The starting design was an antibody Fv set against antitermination protein Q from Alteromonas, or possibly one domain of that protein. All the structures and outcomes here came from computational prediction, and none was tested experimentally.

The target sequence: MKDVNQDTSETETLLNEWGKWARMGLGLNIGRGDSNNVYFINDDMALLIDRLVAELKRDRPLLASIVVMYYRSDYNYPMLANALKIGETKARSLHKSAICWIDGALVGFTLEVNIA

The starting design, numbered sequentially along each chain: VH: EVKLVESGGGLGQPGGSLRLSCATSGFRFYKLPMNWARQPPGKALEWLGFINSQLNSDTTEYSASVKGRFTISRDNSQGILYLQMNTLRAEDSATYYCARLSSGALDYWGQGTSVTVSS VL: DVLMTQTPLSLPVSLGDQASISCRFSQSLLGSDNKNNFEWYLQKSGQSPKLLIYKISKRASGVPDRFSGSGSGTDFTLKISRVEAEDLGVYYCFQAVYLPLTFGGGTKLEIK

A model of the two together, with the target as the first chain:
């Protein structure tokens, strides 16, 4: 079994939280009077993901579109396939590639912080 | 093969302190929030607090029952979660569990460590 | 104050019976993008809790299809279509939408 695999499930969890953060807008959730909404992402991390997605868009715009549509706009694979004019199998593959790219960027950031 | 193992339980005295540890393996600890919960003998589970991931600056939230007395912290390089329990009270006697928090679910739990605070 | 009310507290059954456990949260979860962060856990005697159902209705890995979860807003239900001996124990609901995160009071599923 995969004791040391490069499982991206943790990064996908973070991307789900980023999507929720983005849909609620900056600052609005803190201003709700009776709301104690739980967020598992802070503003600094969410803005970092925004920056990573913008970087991804410059080199691989299809992957960036998939990240935004899947996590911010809550698309499923049939919706991605239809909107992007690709097959569902291709959409799943591109989605995995996008998660891996983000995961790699976050690992690099973590290593620089820990070493420095 | 995610594993969580609590330790550090035992007998405490009122007003005293104990520190619980939760050793983790099988996942990238620094990327996920972690939780503490407890269960007094014969009673229901009680949520105590969580600590956010290193990527979210290790921010913490606590239940009212322990806020100001207990502190959650984490060693992200060694994958160890901590619960510092200060100003112990008899009602803190319970089995203490750590659990991994993933998308709002406590998907893996340790086997628990028992704390008894003598009155 | 937030409150999760879980009923019944004790549910005696015969093997093969259907079982239904309910939780009501004092505040509607529909006001949050995290509205689906609602789970069910089973704690068997002498063991730690284990995740059964997450996101209201999704079964965790290895959980048989006789378990089903449903609900929204304030009212949530766990159903077991045909109780087996391995299902006995204490069931807890849990919400991770609003602070404080909240367990229900538990339902002990036990033999008549």
């Amino acid at each position: 079994m995969k004791d040391v695999n490069q499982d991206t499930s943790e990064t996908e969890t973070l991307l789900n939280e980023w999507g929720k953060w983005a849909r609620m807008g900056l600052g609005l959730n803190i201003g709700r009077g009776d709301s104690n909404n739980v967020y598992f992402i802070n503003d600094d991390m969410a803005l970092l993901i925004d920056r990573l997605v913008a970087e991804l868009k410059r080199d691989r715009p299809l992957l960036a579109s998939i990240v935004v549509m899947y996590y911010r706009s809550d698309y499923n694979y049939p919706m991605l396939a239809n909107a992007l004019k690709i097959g569902e199998t291709k959409a799943r593959s591109l989605h995995k590639s996008a998660i891996c790219w983000i995961d790699g960027a976050l690992v690099g950031f973590t290593l620089e912080v820990n070493i420095a | 093969e995610v594993k969580l193992v609590e330790s550090g339980g035992g007998l405490g005295q009122p007003g005293g302190s104990l520190r619980l540890s939760c050793a983790t393996s099988g996942f990238r600890f620094y990327k996920l929030p972690m939780n503490w919960a407890r269960q007094p003998p014969g009673k229901a589970l009680e949520w105590l607090g969580f600590i956010n991931s290193q990527l979210n600056s290790d921010t913490t939230e606590y239940s009212a029952s322990v806020k100001g007395r207990f502190t959650i912290s984490r060693d992200n390089s060694q994958g160890i979660l901590y619960l510092q329990m200060n100003t112990l009270r008899a009602e803190d006697s319970a089995t203490y569990y750590c659990a991994r928090l993933s998308s709002g679910a406590l998907d893996y739990w340790g086997q628990g460590t028992s704390v008894t605070v003598s009155s | 104050d937030v409150l999760m009310t879980q009923t019944p507290l004790s549910l005696p059954v015969s093997l093969g019976d259907q079982a239904s456990i309910s939780c009501r949260f004092s505040q509607s979860l529909l006001g949050s993008d995290n509205k689906n962060n609602f789970e069910w856990y089973l704690q068997k005697s002498g063991q730690s809790p284990k995740l059964l159902i997450y996101k209201i209705s999704k079964r965790a890995s290895g959980v048989p299809d006789r378990f089903s979860g449903s609900g929204s807003g304030t009212d949530f239900t766990l159903k077991i279509s045909r109780v087996e001996a391995e299902d006995l124990g204490v069931y807890y609901c849990f919400q991770a939408v609003y602070l404080p995160l909240t367990f229900g009071g538990g339902t002990k599923l036990e033999i008549k």

The Fv sat across a loop and its neighbouring helices. Heavy-chain Phe50 and light-chain Leu99 and Leu101 gathered around target Val38 in the loop, while heavy-chain Asn56 hydrogen-bonded to the backbone farther along. Heavy-chain Arg28 and Lys31 faced the acidic target residues Glu10 and Asp103, and the first light-chain loop lay near target Lys20 and Met24. This design was our first incumbent, meaning the best so far, and each variant was built on the incumbent of its day.

## Variant 1: light-chain position 33

We began with light-chain Asp33 to Glu, where the aspartate had rested against target Met24. The swap was expected to raise affinity for the target. Glutamate kept that contact and added a salt bridge to target Arg23, probably because its extra methylene brought the charge within reach. This variant became the incumbent.

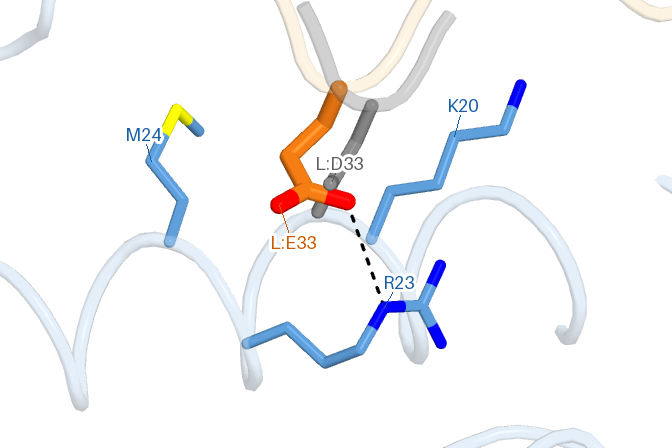
Light-chain Asp33 to Glu, with the old side chain in gray, the new one in orange, and target Lys20, Arg23 and Met24 in blue. In every panel, a dashed line is a polar contact in that particular model; the description keeps to bonds found in a majority of the models.

## Variant 2: the third loops

Next came heavy-chain Ser103 to Asp and light-chain Ala96 to Ser. The serine had grazed target Thr13 and Glu17, and the alanine target Val38 and Phe40. This binder was predicted to bind less avidly than the incumbent. Light-chain Ser96 made the same faint contacts. The aspartate formed a salt bridge with target Lys20 but also sat near target Glu17, where repulsion may have outweighed the gain.

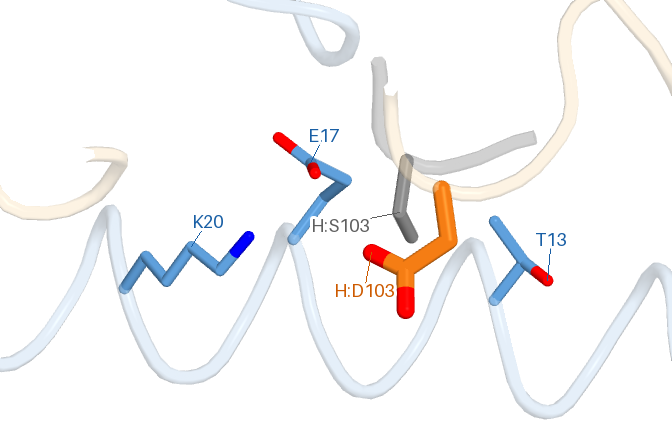
Heavy-chain Ser103 to Asp beside target Thr13, Glu17 and Lys20.

## Variant 3: two heavy-chain loops

Here the heavy-chain swaps were Arg28 to Glu, Leu32 to Ser, Asn56 to Ile and Ser57 to Asn. On the target, the arginine had paired with Glu10 and Asp103, the leucine had leaned on Glu10 and Thr13, the asparagine had bonded to the backbone of Phe40 and Asn42, and the serine had brushed Asn42. The modelled interaction lost much of its strength, and no reliable pose emerged. Putting an acid among acids and removing backbone hydrogen bonds were both plausible causes.

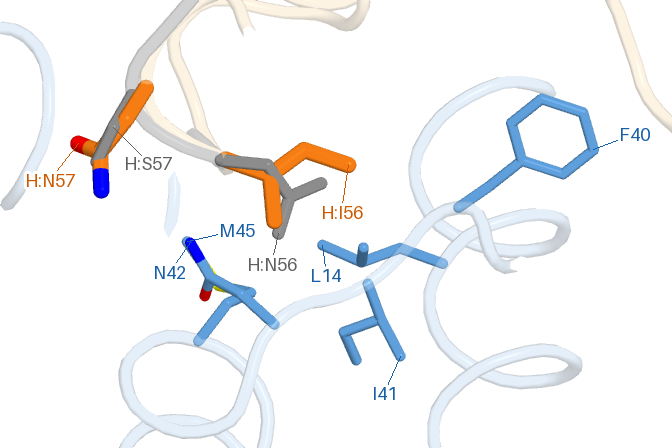
Heavy-chain Asn56 to Ile and Ser57 to Asn near target Phe40, Ile41 and Asn42.

## Variant 4: both chains

This variant combined heavy-chain Gln54 to Tyr and Ser103 to His with light-chain Gly31 to Asn and Tyr98 to Ser. The glutamine had hydrogen-bonded to target Asn114, and the tyrosine had covered target Asn36 and Asn37; the other two had made only glancing contact. The swaps were expected to lower affinity sharply. The model could not place this binder with confidence, so losing the aromatic ring was only one possible explanation.

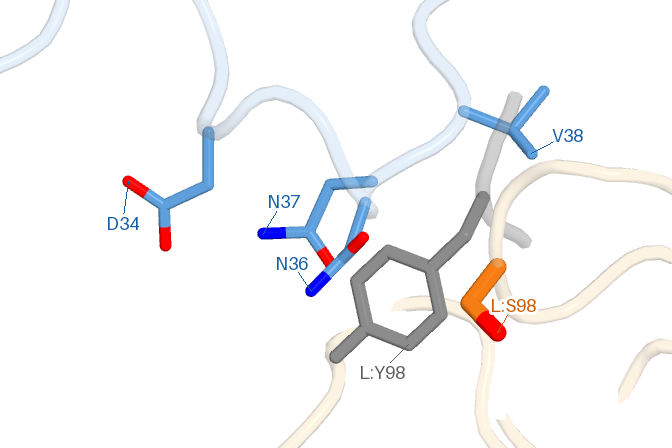
Light-chain Tyr98 to Ser beside target Asn36, Asn37 and Val38.

## Variant 5: heavy-chain position 103

Heavy-chain Ser103 to Asp was then tried alone, again replacing a slight touch on target Thr13 and Glu17. The binder was predicted to hold the target less avidly than the incumbent. Once more the aspartate lay between attraction to target Lys20 and repulsion from target Glu17. In this setting it was enough to cause a loss, with no light-chain swap involved.

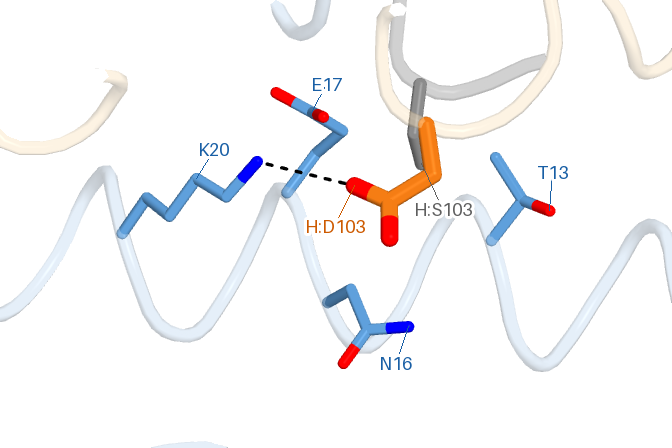
Heavy-chain Ser103 to Asp among target Thr13, Asn16, Glu17 and Lys20.

## Variant 6: the second heavy-chain loop

The swaps were heavy-chain Asn52 to Asp and Asn56 to Arg. The first asparagine had skimmed target Tyr39 and Phe40, while the second had bonded to the loop backbone and nestled against target Ile41 and Asn42. The computed interaction was far weaker than the incumbent's, with no trustworthy pose. A compact, neutral amide may suit that backbone better than a long, charged arginine, though the two swaps were not separated.

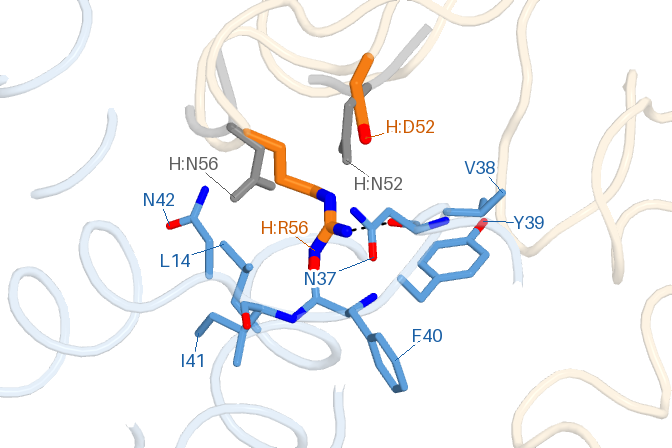
Heavy-chain Asn56 to Arg and Asn52 to Asp along target Asn37 through Asn42.

## Variant 7: around target Val38 and Phe40

Heavy-chain Phe50 to Glu and Leu101 to Phe came with light-chain Val97 to Phe and Leu99 to Met. The old heavy-chain residues had both pressed on target Phe40, and the light-chain pair had made backbone hydrogen bonds with target Val38 and Asn36, respectively. Affinity was expected to fall steeply, and the placement was uncertain. A charge in this greasy patch, or crowding by the new rings, could have been responsible.

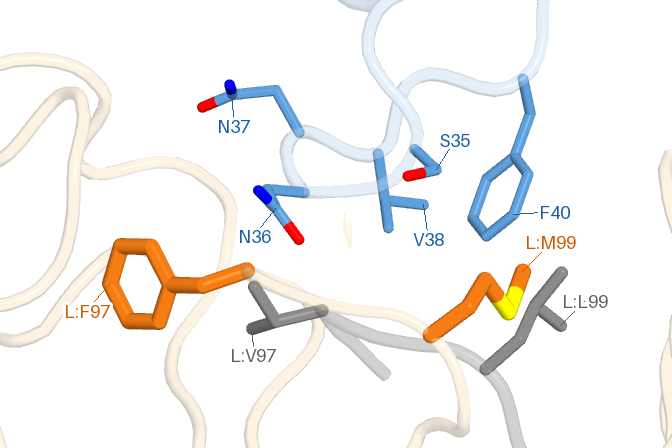
Light-chain Leu99 to Met and Val97 to Phe near target Asn36, Val38 and Phe40.

## Variant 8: along the target loop

Heavy-chain Asn56 to Tyr was paired with light-chain Leu99 to Ala. The asparagine had held the backbone of target Phe40 and Asn42, and the leucine had bonded to target Asn36 and lain against target Val38. This binder was predicted to bind far less avidly than the incumbent and found no dependable pose. The swaps may have loosened both ends of the grip on the loop.

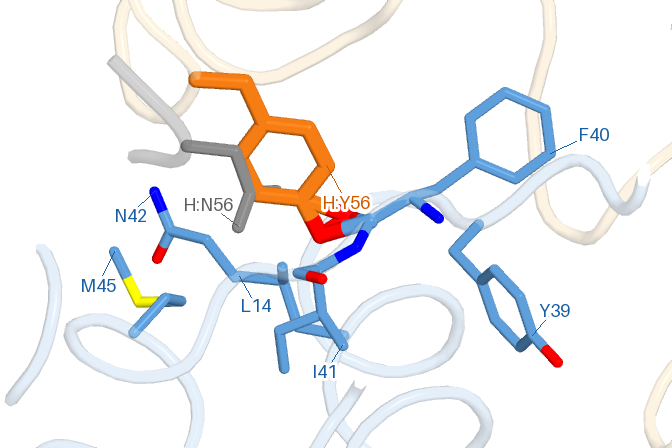
Heavy-chain Asn56 to Tyr beside target Phe40, Ile41, Asn42 and Met45.

## Variant 9: light-chain position 97

Light-chain Val97 to Asp replaced a residue that had bonded backbone to backbone with target Val38. The modelled interaction lost strength against the incumbent. That bond survived, and the aspartate reached target Lys20, but the pose shifted. Light-chain Lys35 gained a salt bridge to target Asp74, while light-chain Glu33 lost its bridge to target Arg23, and hydrogen bonds to target Asn37 and Asn114 disappeared. The new charge pairs apparently did not repay what the shift cost.

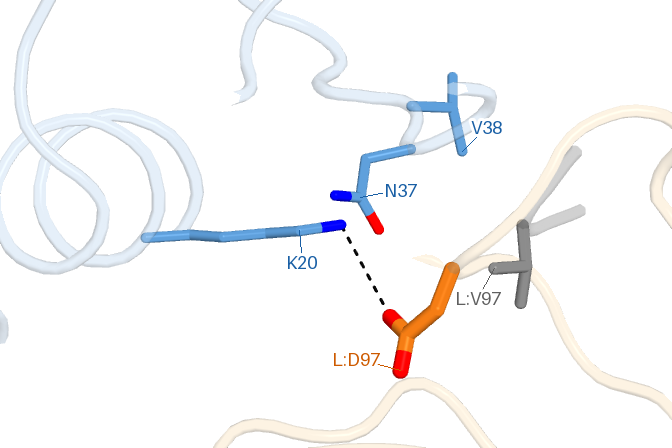
Light-chain Val97 to Asp with target Lys20, Asn37 and Val38.

## Variant 10: heavy-chain position 28

Heavy-chain Arg28 to Gly removed a side chain that had bridged target Glu10 and Asp103 and bonded to the backbone of target Asp7. The swap was expected to lower affinity. Only the hydrogen bond from the binder's backbone to target Glu10 remained. Since this swap stood alone, it was good evidence that the arginine mattered, probably by complementing the acidic patch.

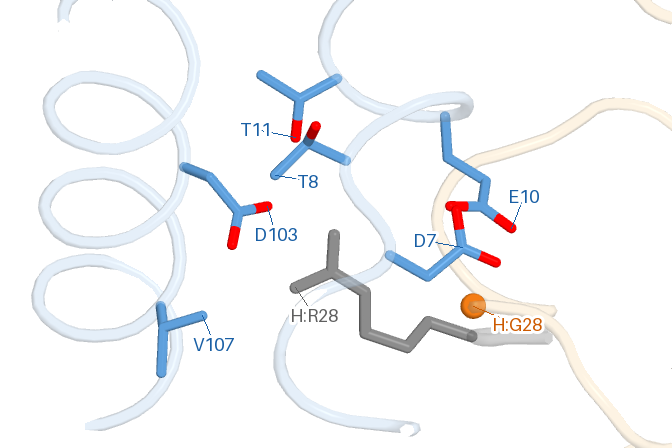
Heavy-chain Arg28 to Gly near target Asp7, Glu10 and Asp103.

## Variant 11: hydrophobic side chains

Heavy-chain Arg28 to Phe, Tyr30 to Ile and Leu55 to Phe were joined by light-chain Leu99 to Phe. The old residues had met the target's acidic patch, Thr110, Met45, and Asn36 and Val38, in that order. The binder was predicted to bind much less avidly than the incumbent, and its position was unresolved. Losing the arginine probably contributed, but the other swaps could have added to the damage.

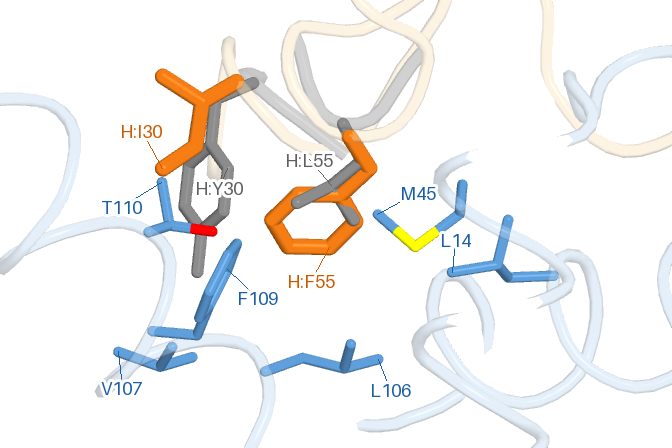
Heavy-chain Leu55 to Phe and Tyr30 to Ile near target Leu14, Met45 and Thr110.

## Variant 12: small residues

Now came heavy-chain Ser57 to Thr and Gly104 to Ser, with light-chain Gly31 to Asp and Ser32 to Asp. Light-chain Ser32 had hydrogen-bonded to target Asn37; the others had only brushed the target loop. The computed interaction was weaker than the incumbent's. The threonine still grazed target Asn42, but the other new residues made no lasting contact, and some contacts with target Asn36 went too. These losses may have outweighed new packing on target Tyr39 and Phe40.

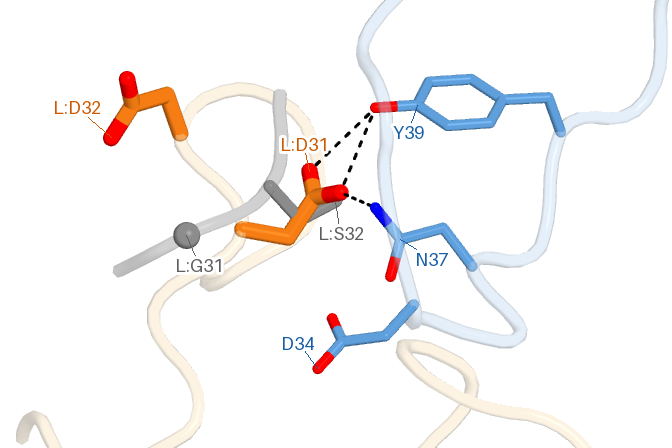
Light-chain Ser32 to Asp and Gly31 to Asp near target Asp34, Asn37 and Tyr39.

## Variant 13: three loops

This set was heavy-chain Lys31 to Met and Gly104 to Pro, with light-chain Ala96 to Ser and Tyr98 to Phe. The lysine had engaged target Glu10, Thr11 and Asp103, and the tyrosine target Asn36 and Asn37; the glycine and alanine had hardly touched the loop. Together the swaps were expected to raise affinity, and all four were carried forward.

Methionine gave up the lysine's polar bonds but stayed against target Glu10, and phenylalanine kept the tyrosine's packing. Heavy-chain Asn52 gained a hydrogen bond to the backbone of target Phe40, and light-chain Lys55 no longer sat near the like charge of target Lys20, although the bond to target Asn114 was lost. Proline may have stiffened its loop helpfully, but no single swap could claim the gain.

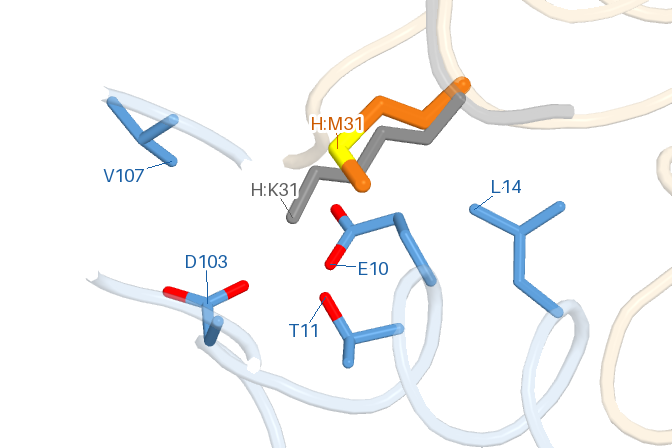
Heavy-chain Lys31 to Met among target Glu10, Thr11 and Asp103.

## Variant 14: both chains again

Heavy-chain Tyr30 to Lys, Leu55 to Phe and Asn56 to His accompanied light-chain Asn37 to His. The heavy-chain residues had contacted target Thr110, Met45 and the loop backbone, respectively, and the light-chain asparagine had hydrogen-bonded to target Lys20. The binder was predicted to bind less avidly than the new incumbent. The phenylalanine added contacts with target Leu14 and Asn42, but the lysine scarcely reached target Thr110. Both histidines packed without the asparagines' hydrogen bonds, and heavy-chain Asn52 lost its bond too, suggesting that bulk was a poor substitute.

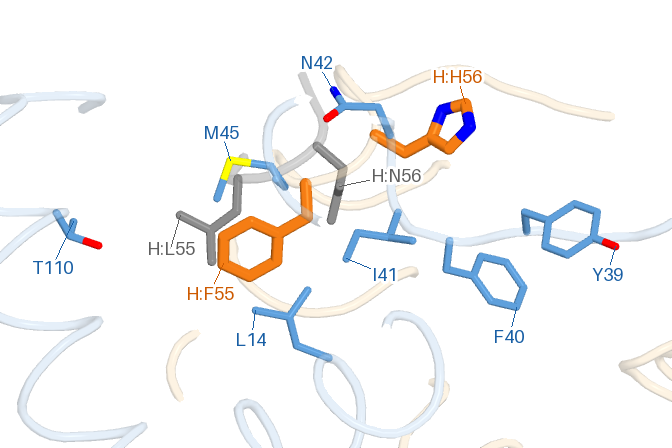
Heavy-chain Asn56 to His and Leu55 to Phe near target Leu14, Phe40, Asn42 and Met45.

## Variant 15: light-chain position 31

Light-chain Gly31 to His changed a residue that by now had no persistent target contact. The modelled interaction kept about the strength of the incumbent. Histidine made no stable contact either, which probably explained the indifference, and the glycine stayed.

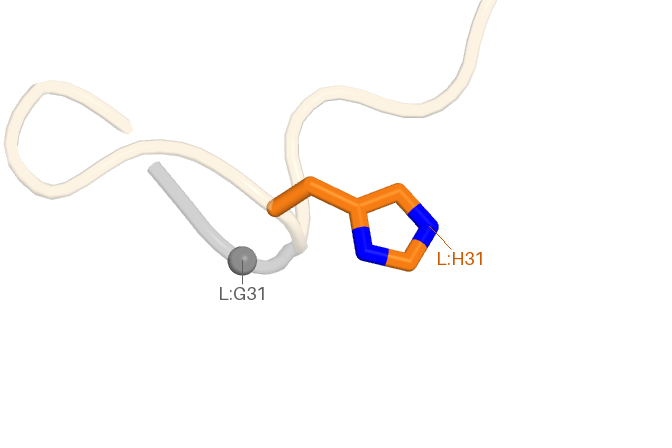
Light-chain Gly31 to His, with no target residue close enough to draw.

## Variant 16: the third heavy-chain loop

The swaps were heavy-chain Ser102 to Lys and Ser103 to Asp. Both serines had hydrogen-bonded to target Thr13, the second through its backbone. The pair was expected to raise affinity, and this variant became the incumbent. Lysine kept a bond to target Thr13 and reached target Ser9. Aspartate bonded to and lay against target Thr13, without its earlier repulsion from target Glu17. The neighbouring lysine, or the proline acquired since, may have repositioned or balanced a charge that had previously been unfavorable.

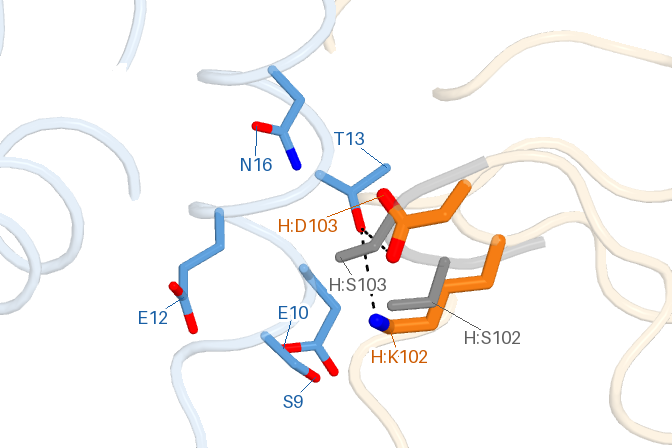
Heavy-chain Ser103 to Asp and Ser102 to Lys near target Ser9, Glu10 and Thr13.

## Variant 17: light-chain position 58

Light-chain Lys58 to Asn altered a residue with no regular hold on the target. The binder was predicted to bind about as avidly as the incumbent. Asparagine also stayed clear of the target, and extra packing by heavy-chain Pro33 and Asn52 on target Phe40 brought no evident benefit. The swap was not kept.

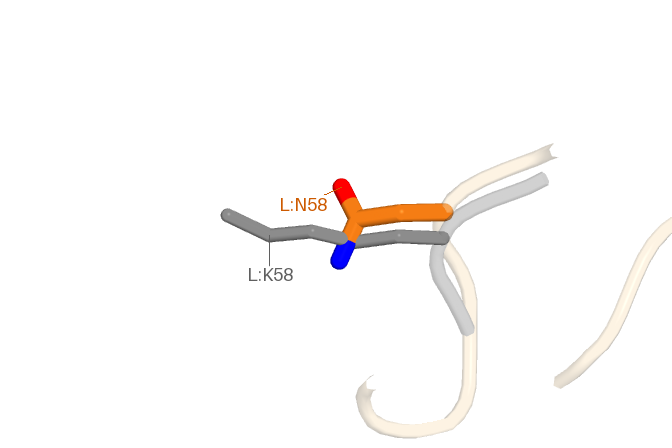
Light-chain Lys58 to Asn, with no target residue near enough to show.

## The resulting design

The best design overall was variant 16, with a confidently modelled interface and far stronger predicted binding than the start. It carried heavy-chain Met31, Lys102, Asp103 and Pro104, and light-chain Glu33, Ser96 and Phe98.

Its sequence: VH: EVKLVESGGGLGQPGGSLRLSCATSGFRFYMLPMNWARQPPGKALEWLGFINSQLNSDTTEYSASVKGRFTISRDNSQGILYLQMNTLRAEDSATYYCARLKDPALDYWGQGTSVTVSS VL: DVLMTQTPLSLPVSLGDQASISCRFSQSLLGSENKNNFEWYLQKSGQSPKLLIYKISKRASGVPDRFSGSGSGTDFTLKISRVEAEDLGVYYCFQSVFLPLTFGGGTKLEIK

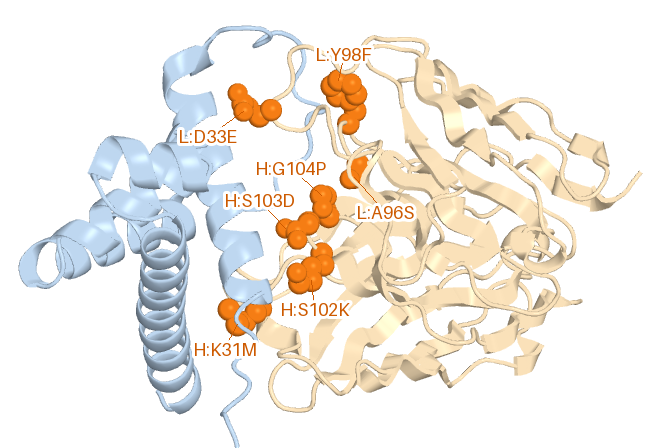
The final complex, with the target in pale blue, the binder in pale orange, and side chains that differ from the start as orange spheres.

## What this target wanted

The predictions favored well-placed charges on the helices: arginine at heavy-chain 28 facing target Glu10 and Asp103, and glutamate at light-chain 33 reaching target Arg23. Each was supported by a single swap. Heavy-chain Lys102 and Asp103 suited target Thr13 as a pair, in a loop that also held Pro104.

Along the target loop, the favored design combined hydrophobic packing with hydrogen bonds. Heavy-chain Phe50 and Pro104 and light-chain Leu99 and Leu101 covered target Val38 and Phe40, with an aromatic ring at light-chain 98 over target Asn36 and Asn37. Heavy-chain Asn52 and Asn56, light-chain Asn34, and the backbone of light-chain 97 and 99 held the target's backbone. Every variant replacing heavy-chain Asn56 or light-chain Leu99 fared worse, though always alongside other swaps.

The predictions argued against removing heavy-chain Arg28, trading those loop hydrogen bonds for bulk, and adding acids that sat beside target Glu17 or, as at light-chain 97, shifted the pose. A new salt bridge was favored only when its surroundings also fitted.